# Reading a nanobody's interface with YgiN

The surface this nanobody covers on YgiN, a quinol monooxygenase from Bacteroidota, runs from a helical stretch through a loop into a strand. It offers mostly nonpolar side chains, along with backbone groups available for hydrogen bonding. All structures and binding effects here are computed rather than measured.

Target sequence: MHIYLTAFIKAAPGKEAALKDFLLNMVSESKKEAACLRYDLQEEVGQPGSFIFHELWESEEGLTAHNSTPHIKAFAAEAPNLLGAPVQIIKGHLVTK

Starting nanobody: EVQLQASGGGLVQAGGSLRLSCAASGSDYFIYSMAWYRQSPGKERELVAKSEFGRTNYADSVKGRFTISNDAAKNTVDLQMNSLKPEDTAVYYCNAQVAPFDSANDEYYDVWGQGTQVTVSS

Structure prediction before any mutation:
């Protein structure tokens, strides 16, 4: 069953550009994962440093494997330096056809 | 689970330097704050340095002498201790506040490392 995931990530003050660069590299690496069907990064209009991910994963197993990759581990290690708030993650299932 | 391993303690003369390192292991967790605490015999554990959400804070007694830093390549949070004094003698503990990737967004908990002894001789 496909997993839809939305994440909200906010930079610490003064870290907006550094976080953006880090997340863009994470997009590049995540798209190489076979289970990754979508990995889109947006920046909120009028809110520099507030980012939104829209992700689609082939399965829960694929998302679990993603969370153990070197690029996600690197992001988790940088969180104290780059993030100004906790990451918010929402999983959903498609209700439209 | 996240596990913390502190290292780098030892014996040093007053005026010397030591670098403590706190290595985090485990998967599927964000680490939102990293801190160093210390405890001398008969005293309460006190905060030495903390890094969270792009900010650093230091106890007054160590300002200008100690620096907390994150080494993402080694997955460590380090405490550089310069100009050490006998009063800095203590067991040093690292601490992290962590949240799993897949749990409720408000769930944080503390993880503590084993202490590492720092002894500063006069």
């Amino acid at each position: 069953m496909h997993i839809y995931l939305t994440a909200f990530i906010k930079a610490a003050p003064g870290k907006e550009a550094a976080l953006k660069d880090f997340l863009l590299n994470m997009v590049s690496e995540s798209k190489k994962e076979a289970a990754c069907l979508r990995y889109d990064l947006q920046e909120e209009v009028g809110q520099p440093g507030s980012f939104i991910f829209h992700e689609l994963w082939e399965s829960e197993e694929g998302l679990t494997a993603h969370n153990s990759t070197p690029h996600i581990k690197a992001f988790a290690a940088e969180a104290p330096n780059l993030l100004g708030a906790p990451v918010q993650i929402i999983k959903g299932h498609l209700v439209t056809k | 689970e996240v596990q913390l391993q502190a290292s780098g303690g030892g014996l040093v003369q007053a005026g010397g330097s030591l670098r403590l390192s706190c290595a985090a292991s485990g998967s599927d967790y964000f680490i939102y704050s990293m801190a160093w605490y210390r405890q001398s015999p008969g005293k309460e554990r006190e905060l030495v340095a903390k890094s969270e959400f792009g900010r650093t804070n230091y106890a007054d007694s160590v300002k200008g002498r100690f620096t907390i830093s994150n080494d993402a390549a080694k997955n460590t949070v380090d405490l550089q201790m310069n100009s050490l004094k006998p009063e800095d003698t203590a067991v040093y503990y690292c601490n992290a506040q962590v949240a799993p990737f897949d749990s409720a967004n408000d769930e944080y908990y503390d993880v503590w490392g084993q202490g590492t002894q720092v002894t500063v001789s006069s």

Numbering is sequential along each chain and follows no antibody scheme. Every change is made in the binder, on the running best, which is replaced only when a variant improves on it.

## 1. Tyr32Asn

Q: Tyr32 in CDR1 rests against target Pro86 and hydrogen-bonds to the Val87 backbone. Is Tyr32Asn predicted to bind more strongly than the starting design, or more weakly?

A: More weakly. The variant has no reliable pose. Losing the ring and its hydrogen bond may be the cost in this particular sequence.

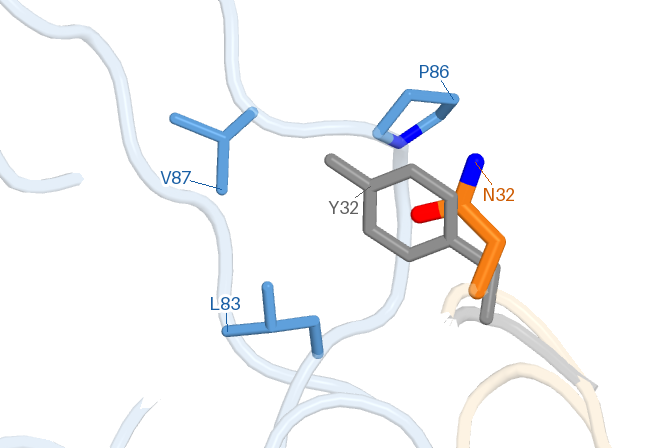
Tyr32Asn, with the old side chain gray, the new one orange, and target Leu83, Pro86 and Val87 blue. Each close-up shows one of several predicted models, with close polar atoms joined by dashes; only those that persist from model to model count as bonds in the text.

## 2. Phe53Ile

Q: Phe53 in CDR2 lies along the target loop from Leu83 to Pro86. What is the predicted effect of Phe53Ile on binding?

A: Negative. The binder cannot be placed with confidence. Isoleucine is also hydrophobic, but its branched shape probably covers this loop less well than a flat ring.

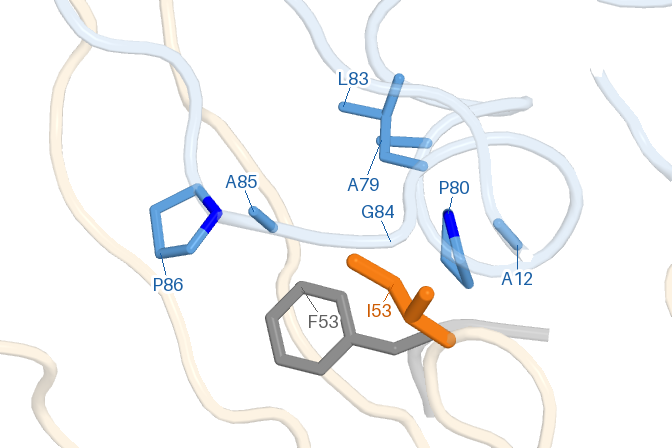
Phe53Ile, overlaid on the earlier pose, beside target Pro80 and Leu83 to Pro86.

## 3. Phe101Asn

Q: Phe101 in CDR3 contacts target Asn67, Ile72 and Ala76. After Phe101Asn, is the binder expected to attach better?

A: No, less well, and its position is uncertain. A small polar amide is likely a poor partner for this largely nonpolar helical patch.

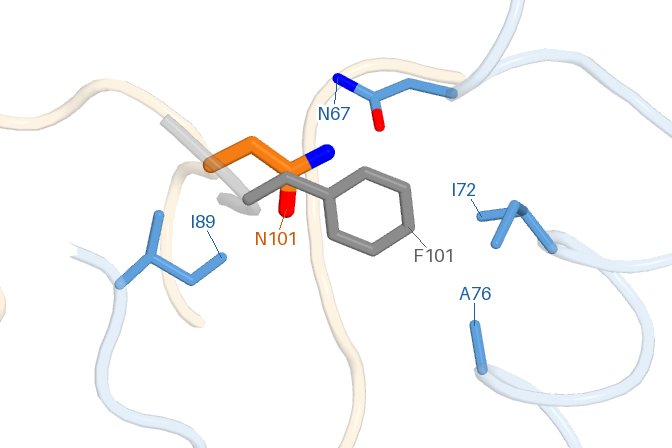
Phe101Asn, overlaid on the earlier pose, with target Asn67, Ile72, Ala76 and Ile89.

## 4. Arg55Lys+Asp102Ser

Q: Neither Arg55 in CDR2 nor Asp102 in CDR3 touches the target consistently. Does Arg55Lys+Asp102Ser give a stronger predicted binder or a weaker one?

A: A stronger one, and both changes carry forward. Neither new residue makes a lasting contact, so contacts do not explain the gain. The pair removes a negative charge and keeps a positive one, but neither change can be credited alone.

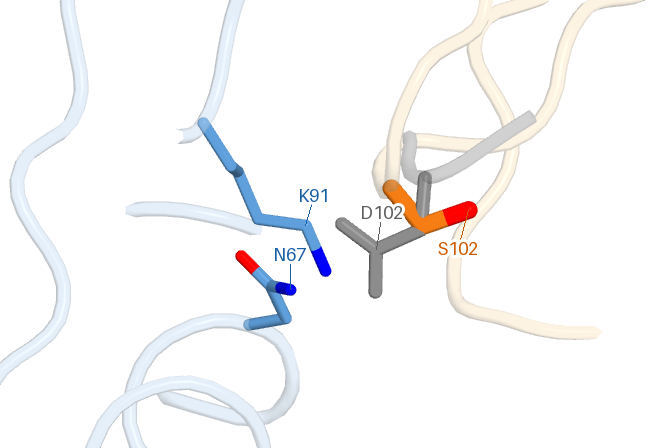
Asp102Ser with target Asn67 and Lys91.

## 5. Phe53Ile+Phe101Ile

Q: Binder Phe53 now covers target Gly84 to Pro86, while Phe101 meets target Asn67, Ile72 and Ala76. What is the modelled effect of Phe53Ile+Phe101Ile on binding?

A: Negative. No dependable pose emerges. Hydrophobicity alone seems insufficient, although Phe53Ile has already done harm by itself and the share due to Phe101Ile is unknown.

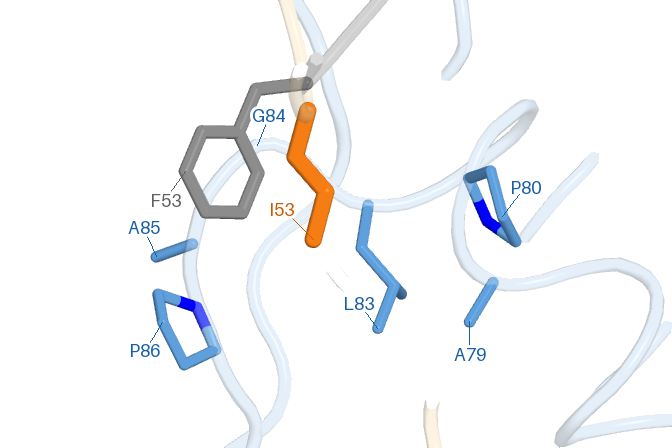
Phe53Ile with target Ala79, Pro80 and Leu83 to Pro86.

## 6. Phe101Ala

Q: Phe101Ala removes the ring that sits against target Asn67, Ile72 and Ala76. Is the binder predicted to attach better than the running best?

A: No, it attaches less well in the prediction, with no settled placement. A lone methyl group presumably cannot span the patch.

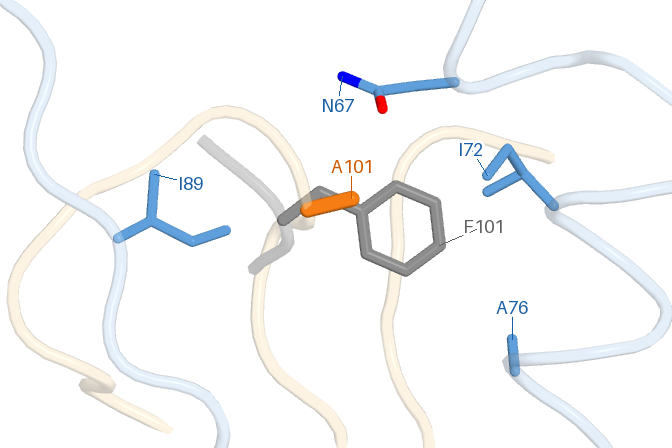
Phe101Ala with target Asn67, Ile72, Ala76 and Ile89.

## 7. Ser102Leu+Asn105Ile

Q: In CDR3, Ser102 has no regular target partner and Asn105 only grazes target Ile89. Is Ser102Leu+Asn105Ile expected to be a stronger binder or a weaker one?

A: A weaker one, whose pose is unresolved. Isoleucine cannot form the side-chain hydrogen bonds open to asparagine, and leucine may be left exposed to water. Either could be responsible.

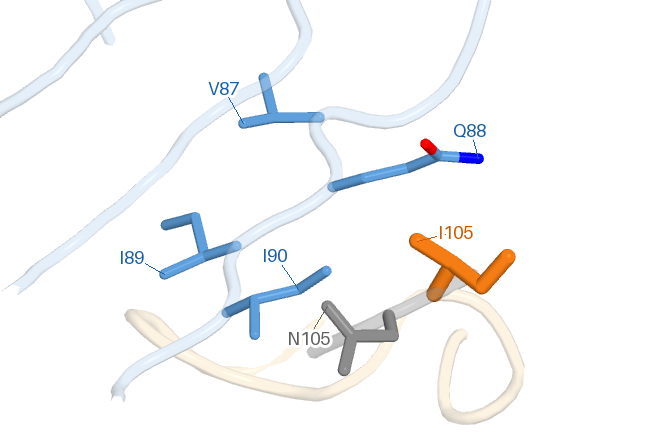
Asn105Ile with target Val87, Gln88, Ile89 and Ile90.

## 8. Tyr32Asn

Q: In the running best, Tyr32 still contacts target Pro86 and hydrogen-bonds to the Val87 backbone. What is the computed effect of Tyr32Asn on binding?

A: Positive, and the change is kept. Asn32 only brushes target Pro86. Binder Asn70 gains contact with target Pro80, while Phe101 leaves target Ala76. The same change hurts in variant 1, which lacks Arg55Lys+Asp102Ser, so its effect appears to depend on the surrounding sequence. The contacts do not explain the reversal.

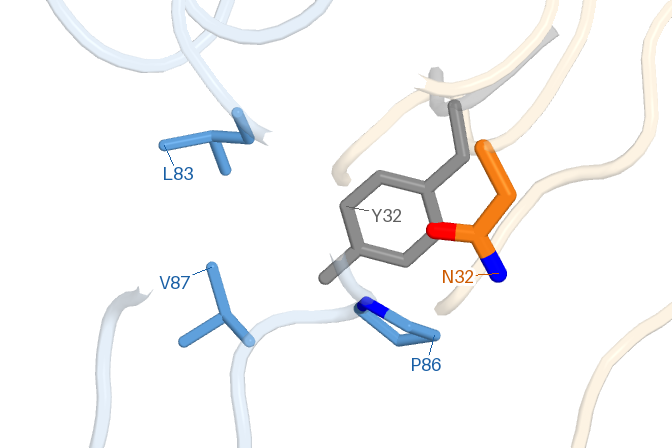
Tyr32Asn with target Leu83, Pro86 and Val87.

## 9. Ile31Tyr

Q: Ile31 in CDR1 lightly touches target Pro80. After Ile31Tyr, is the binder predicted to attach better?

A: No, far less well. Tyr31 does settle against target Pro80, and binder Phe53 and Gly54 gain backbone hydrogen bonds to that proline, though binder Asn70 loses it. Phe30 also reaches target Ile89. These mostly added contacts do not explain the drop; the bulky ring may shift the binder unfavorably.

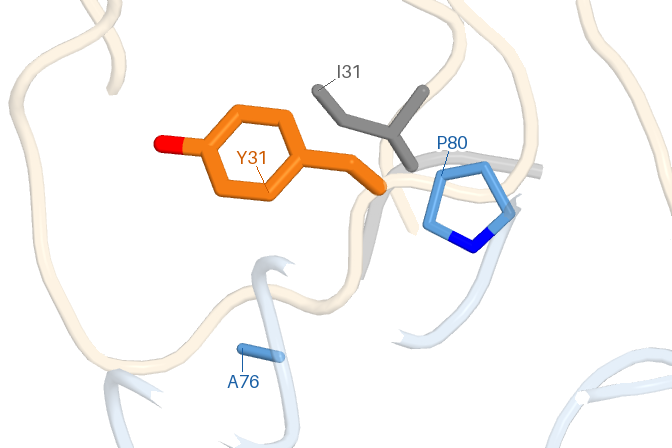
Ile31Tyr with target Ala76 and Pro80.

## 10. Phe101Leu+Tyr108Ile

Q: In CDR3, Phe101 meets target Asn67 and Ile72, and Tyr108 leans on target Pro86. Does Phe101Leu+Tyr108Ile make a stronger modelled binder or a weaker one?

A: A much weaker one. Leu101 retains only target Asn67, and Ile108 has no stable contact. Both replacements probably lack the reach of the rings, but this variant cannot separate their effects.

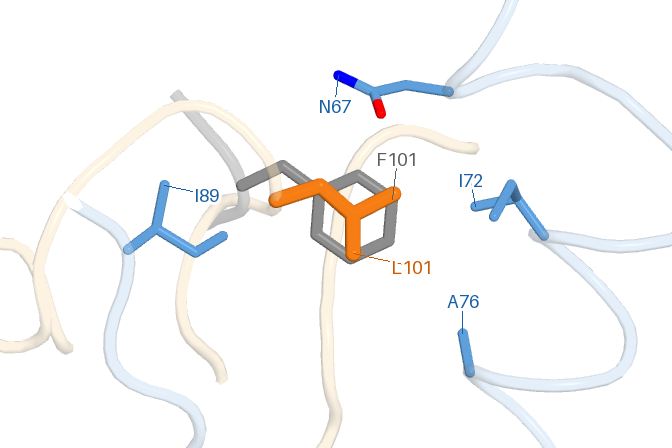
Phe101Leu with target Asn67, Ile72, Ala76 and Ile89.

## 11. Phe101Leu

Q: Phe101Leu alone replaces the ring touching target Asn67 and Ile72. What is its predicted effect on binding?

A: Negative. Leu101 again keeps target Asn67 and loses Ile72, a plausible cause. Binder Ile31 gains packing against target Pro80, and binder Ala72 leaves target Ala77. The drop is smaller than in variant 10, suggesting that Tyr108Ile adds a cost there.

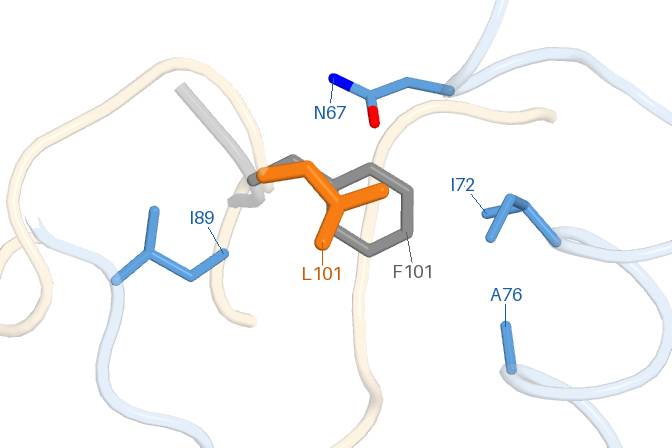
Phe101Leu beside target Asn67, Ile72, Ala76 and Ile89.

## 12. Ala104Ile+Asn105Asp

Q: In CDR3, Ala104 makes no consistent contact, while Asn105 now lies against target Gln88 and hydrogen-bonds to the Ile89 backbone. Is Ala104Ile+Asn105Asp expected to improve attachment?

A: No, it is expected to weaken it. Neither new residue holds a target contact. Aspartate adds a charge and lacks asparagine's hydrogen-bond donor, which may release the strand, though Ala104Ile could also contribute.

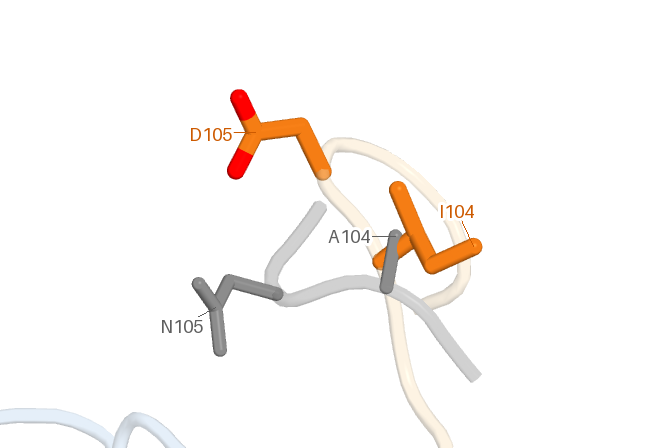
Ala104Ile+Asn105Asp, with the old binder overlaid on the new pose and no target residue near enough to draw.

## 13. Gly54Ser

Q: Gly54 in CDR2 skims target Ala12, Pro80 and Leu83. Is Gly54Ser a stronger predicted binder than the running best, or a weaker one?

A: A weaker one. Ser54 makes only glancing contact with target Ala12, Pro13 and Leu83, and binder Ala72 loses target Ala77. Glycine may allow a turn or a close approach that a side chain hinders.

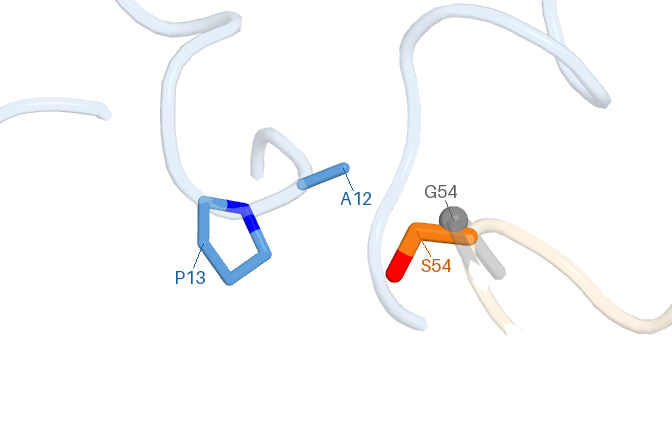
Gly54Ser with target Ala12 and Pro13.

## 14. Phe30Gly

Q: Phe30 in CDR1 nestles among target Phe75, Ala76 and Val87. What is the computed effect of Phe30Gly on binding?

A: Strongly negative, with no trustworthy pose. Glycine removes a hydrophobic bridge between the target's helix and the end of its loop, which probably leaves a gap and may also loosen CDR1.

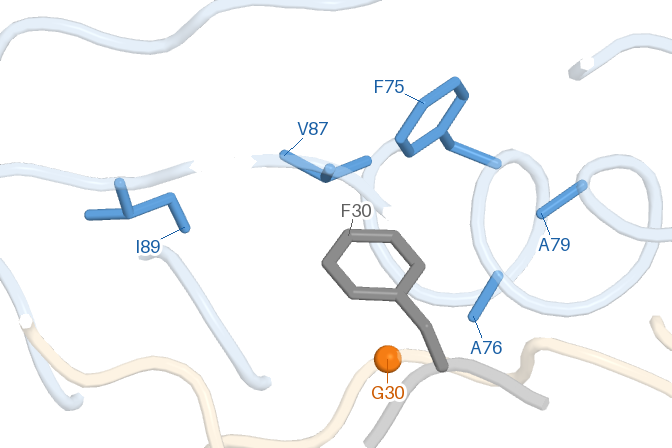
Phe30Gly with target Phe75, Ala76, Ala79, Val87 and Ile89.

## 15. Phe101Trp

Q: Phe101Trp enlarges the ring that contacts target Asn67 and Ile72. Is the binder predicted to attach better afterward?

A: No, less well. Trp101 keeps both partners and adds target Phe75, Val87 and Ile89. Binder Ser27 and Asp28 gain hydrogen bonds to target Ser68 and Asn67, respectively. However, Phe30 loses target Phe75, Phe53 loses target Leu83, and Asn70 loses target Pro80. The larger ring may gain its contacts by displacing other parts of the binder.

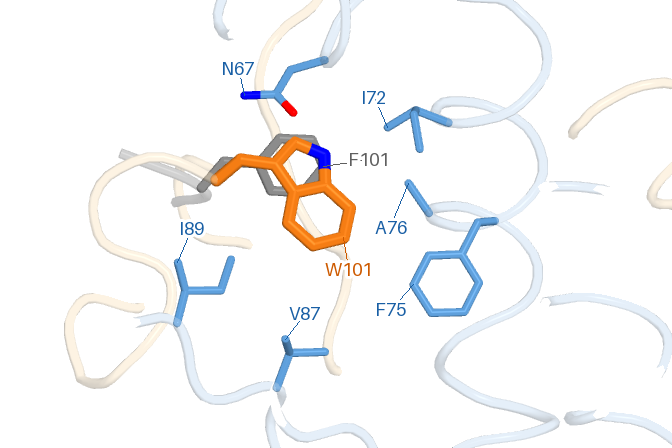
Phe101Trp with target Asn67, Ile72, Phe75, Val87 and Ile89.

## 16. Ile31Lys

Q: Binder Ile31 has only marginal contact with target Pro80. Does Ile31Lys give a stronger modelled binder or a weaker one?

A: A stronger one, which becomes the running best. Lys31 likewise just grazes that proline. Binder Phe30, Met34 and Asn75 gain contacts with target Ala79, Pro80 and Ala77, respectively, while Tyr108 leaves target Pro86. A flexible, charged side chain may suit this edge position better than isoleucine or tyrosine, letting other residues settle closer.

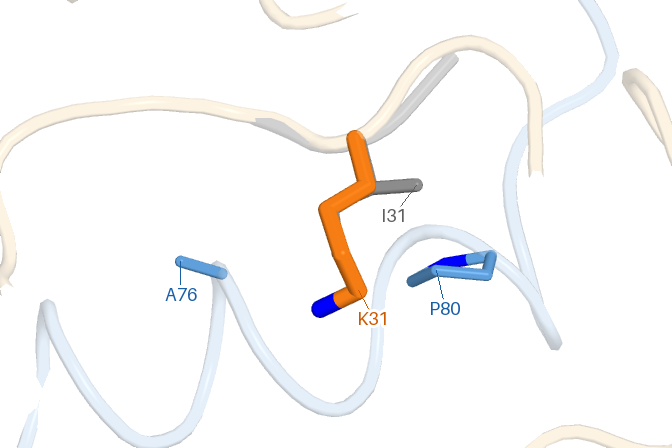
Ile31Lys with target Ala76 and Pro80.

## 17. Phe30Tyr

Q: Binder Phe30 now contacts target Phe75, Ala76, Ala79 and Val87. What is the predicted effect of Phe30Tyr on binding?

A: Negative. Tyr30 gains target Leu83 and a hydrogen bond to the Val87 backbone but loses Phe75 and Ala79. Phe101 trades target Asn67 for Phe75, Tyr108 regains target Pro86, and Asn105 loses its hydrogen bond to target Ile89. Accommodating the hydroxyl probably pulls the ring from its nonpolar seat.

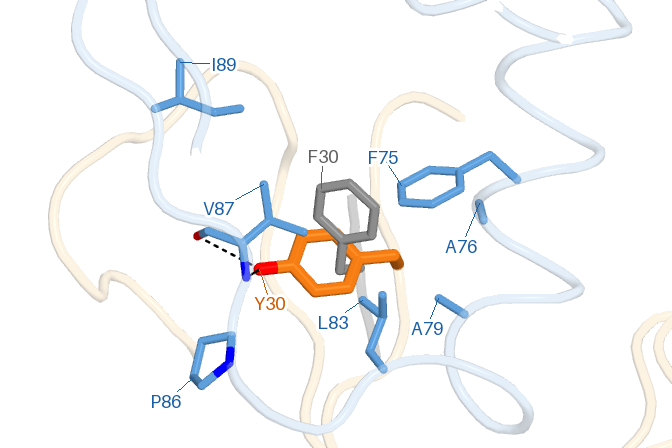
Phe30Tyr with target Phe75, Ala76, Ala79, Leu83 and Val87.

## 18. Asp28Pro+Phe53His

Q: Asp28 in CDR1 touches target Asn67, and Phe53 covers target Leu83 to Pro86. After Asp28Pro+Phe53His, is the binder expected to attach better?

A: No, far less well. Pro28 only skims target Asn67 and Ser68, and His53 keeps target Gly84 to Pro86 but loses Leu83. Lys31 and Tyr108 gain packing against target Pro80 and Pro86, respectively, while Phe30 loses target Ala79. Proline may distort CDR1 and histidine may be too polar for the loop, but their shares are unknown.

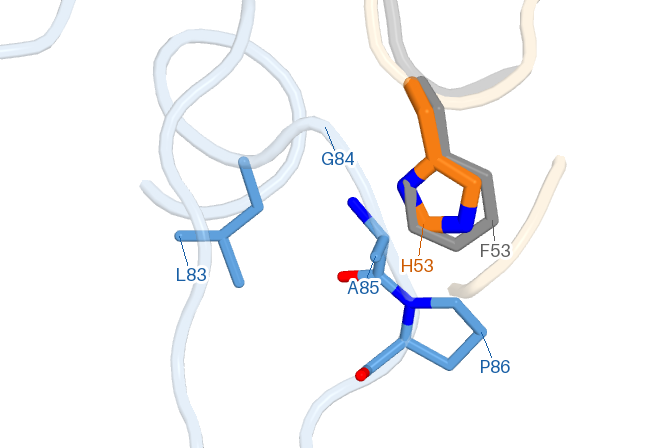
Phe53His with target Leu83, Gly84, Ala85 and Pro86.

## What this target wants

The overall best is variant 16, carrying Ile31Lys+Tyr32Asn+Arg55Lys+Asp102Ser. It is predicted to bind far better than the start, with moderate confidence in its modelled interface.

Final nanobody: EVQLQASGGGLVQAGGSLRLSCAASGSDYFKNSMAWYRQSPGKERELVAKSEFGKTNYADSVKGRFTISNDAAKNTVDLQMNSLKPEDTAVYYCNAQVAPFSSANDEYYDVWGQGTQVTVSS

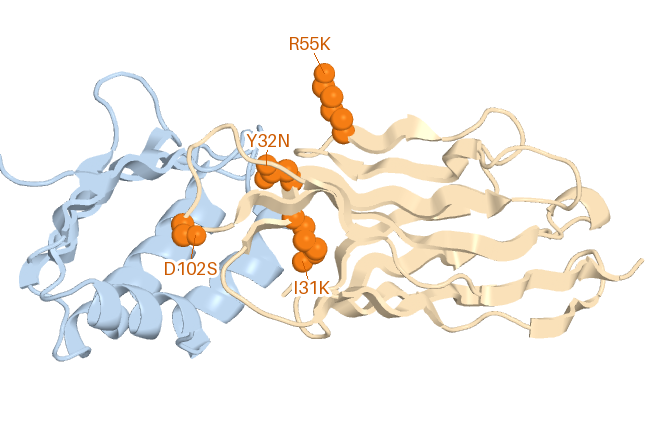
The final complex, with the target pale blue, the binder pale orange, and side chains that differ from the start as orange spheres.

The predictions favor three binder phenylalanines: Phe30 against target Phe75, Ala76, Ala79 and Val87; Phe53 along target Leu83 to Pro86; and Phe101 on target Asn67, Ile72 and Ala76. Every variant that replaces one fares worse.

Around them, the favored design uses neutral amides to hydrogen-bond to the backbone, through Asn105 to target Ile89 and framework Asn70, never varied, to target Ala77. The predictions also favor keeping Gly54 and probably Tyr108. The gains come from polar residues with little direct contact: Lys31, the Lys55 and Ser102 pair, and Asn32 once that pair is present.

They argue against shrinking, enlarging or adding polarity to the three rings, against tyrosine at binder position 31 and, less certainly, against isoleucine or aspartate at 105. Extra contacts alone do not ensure better predicted binding, especially when existing ones are lost in exchange.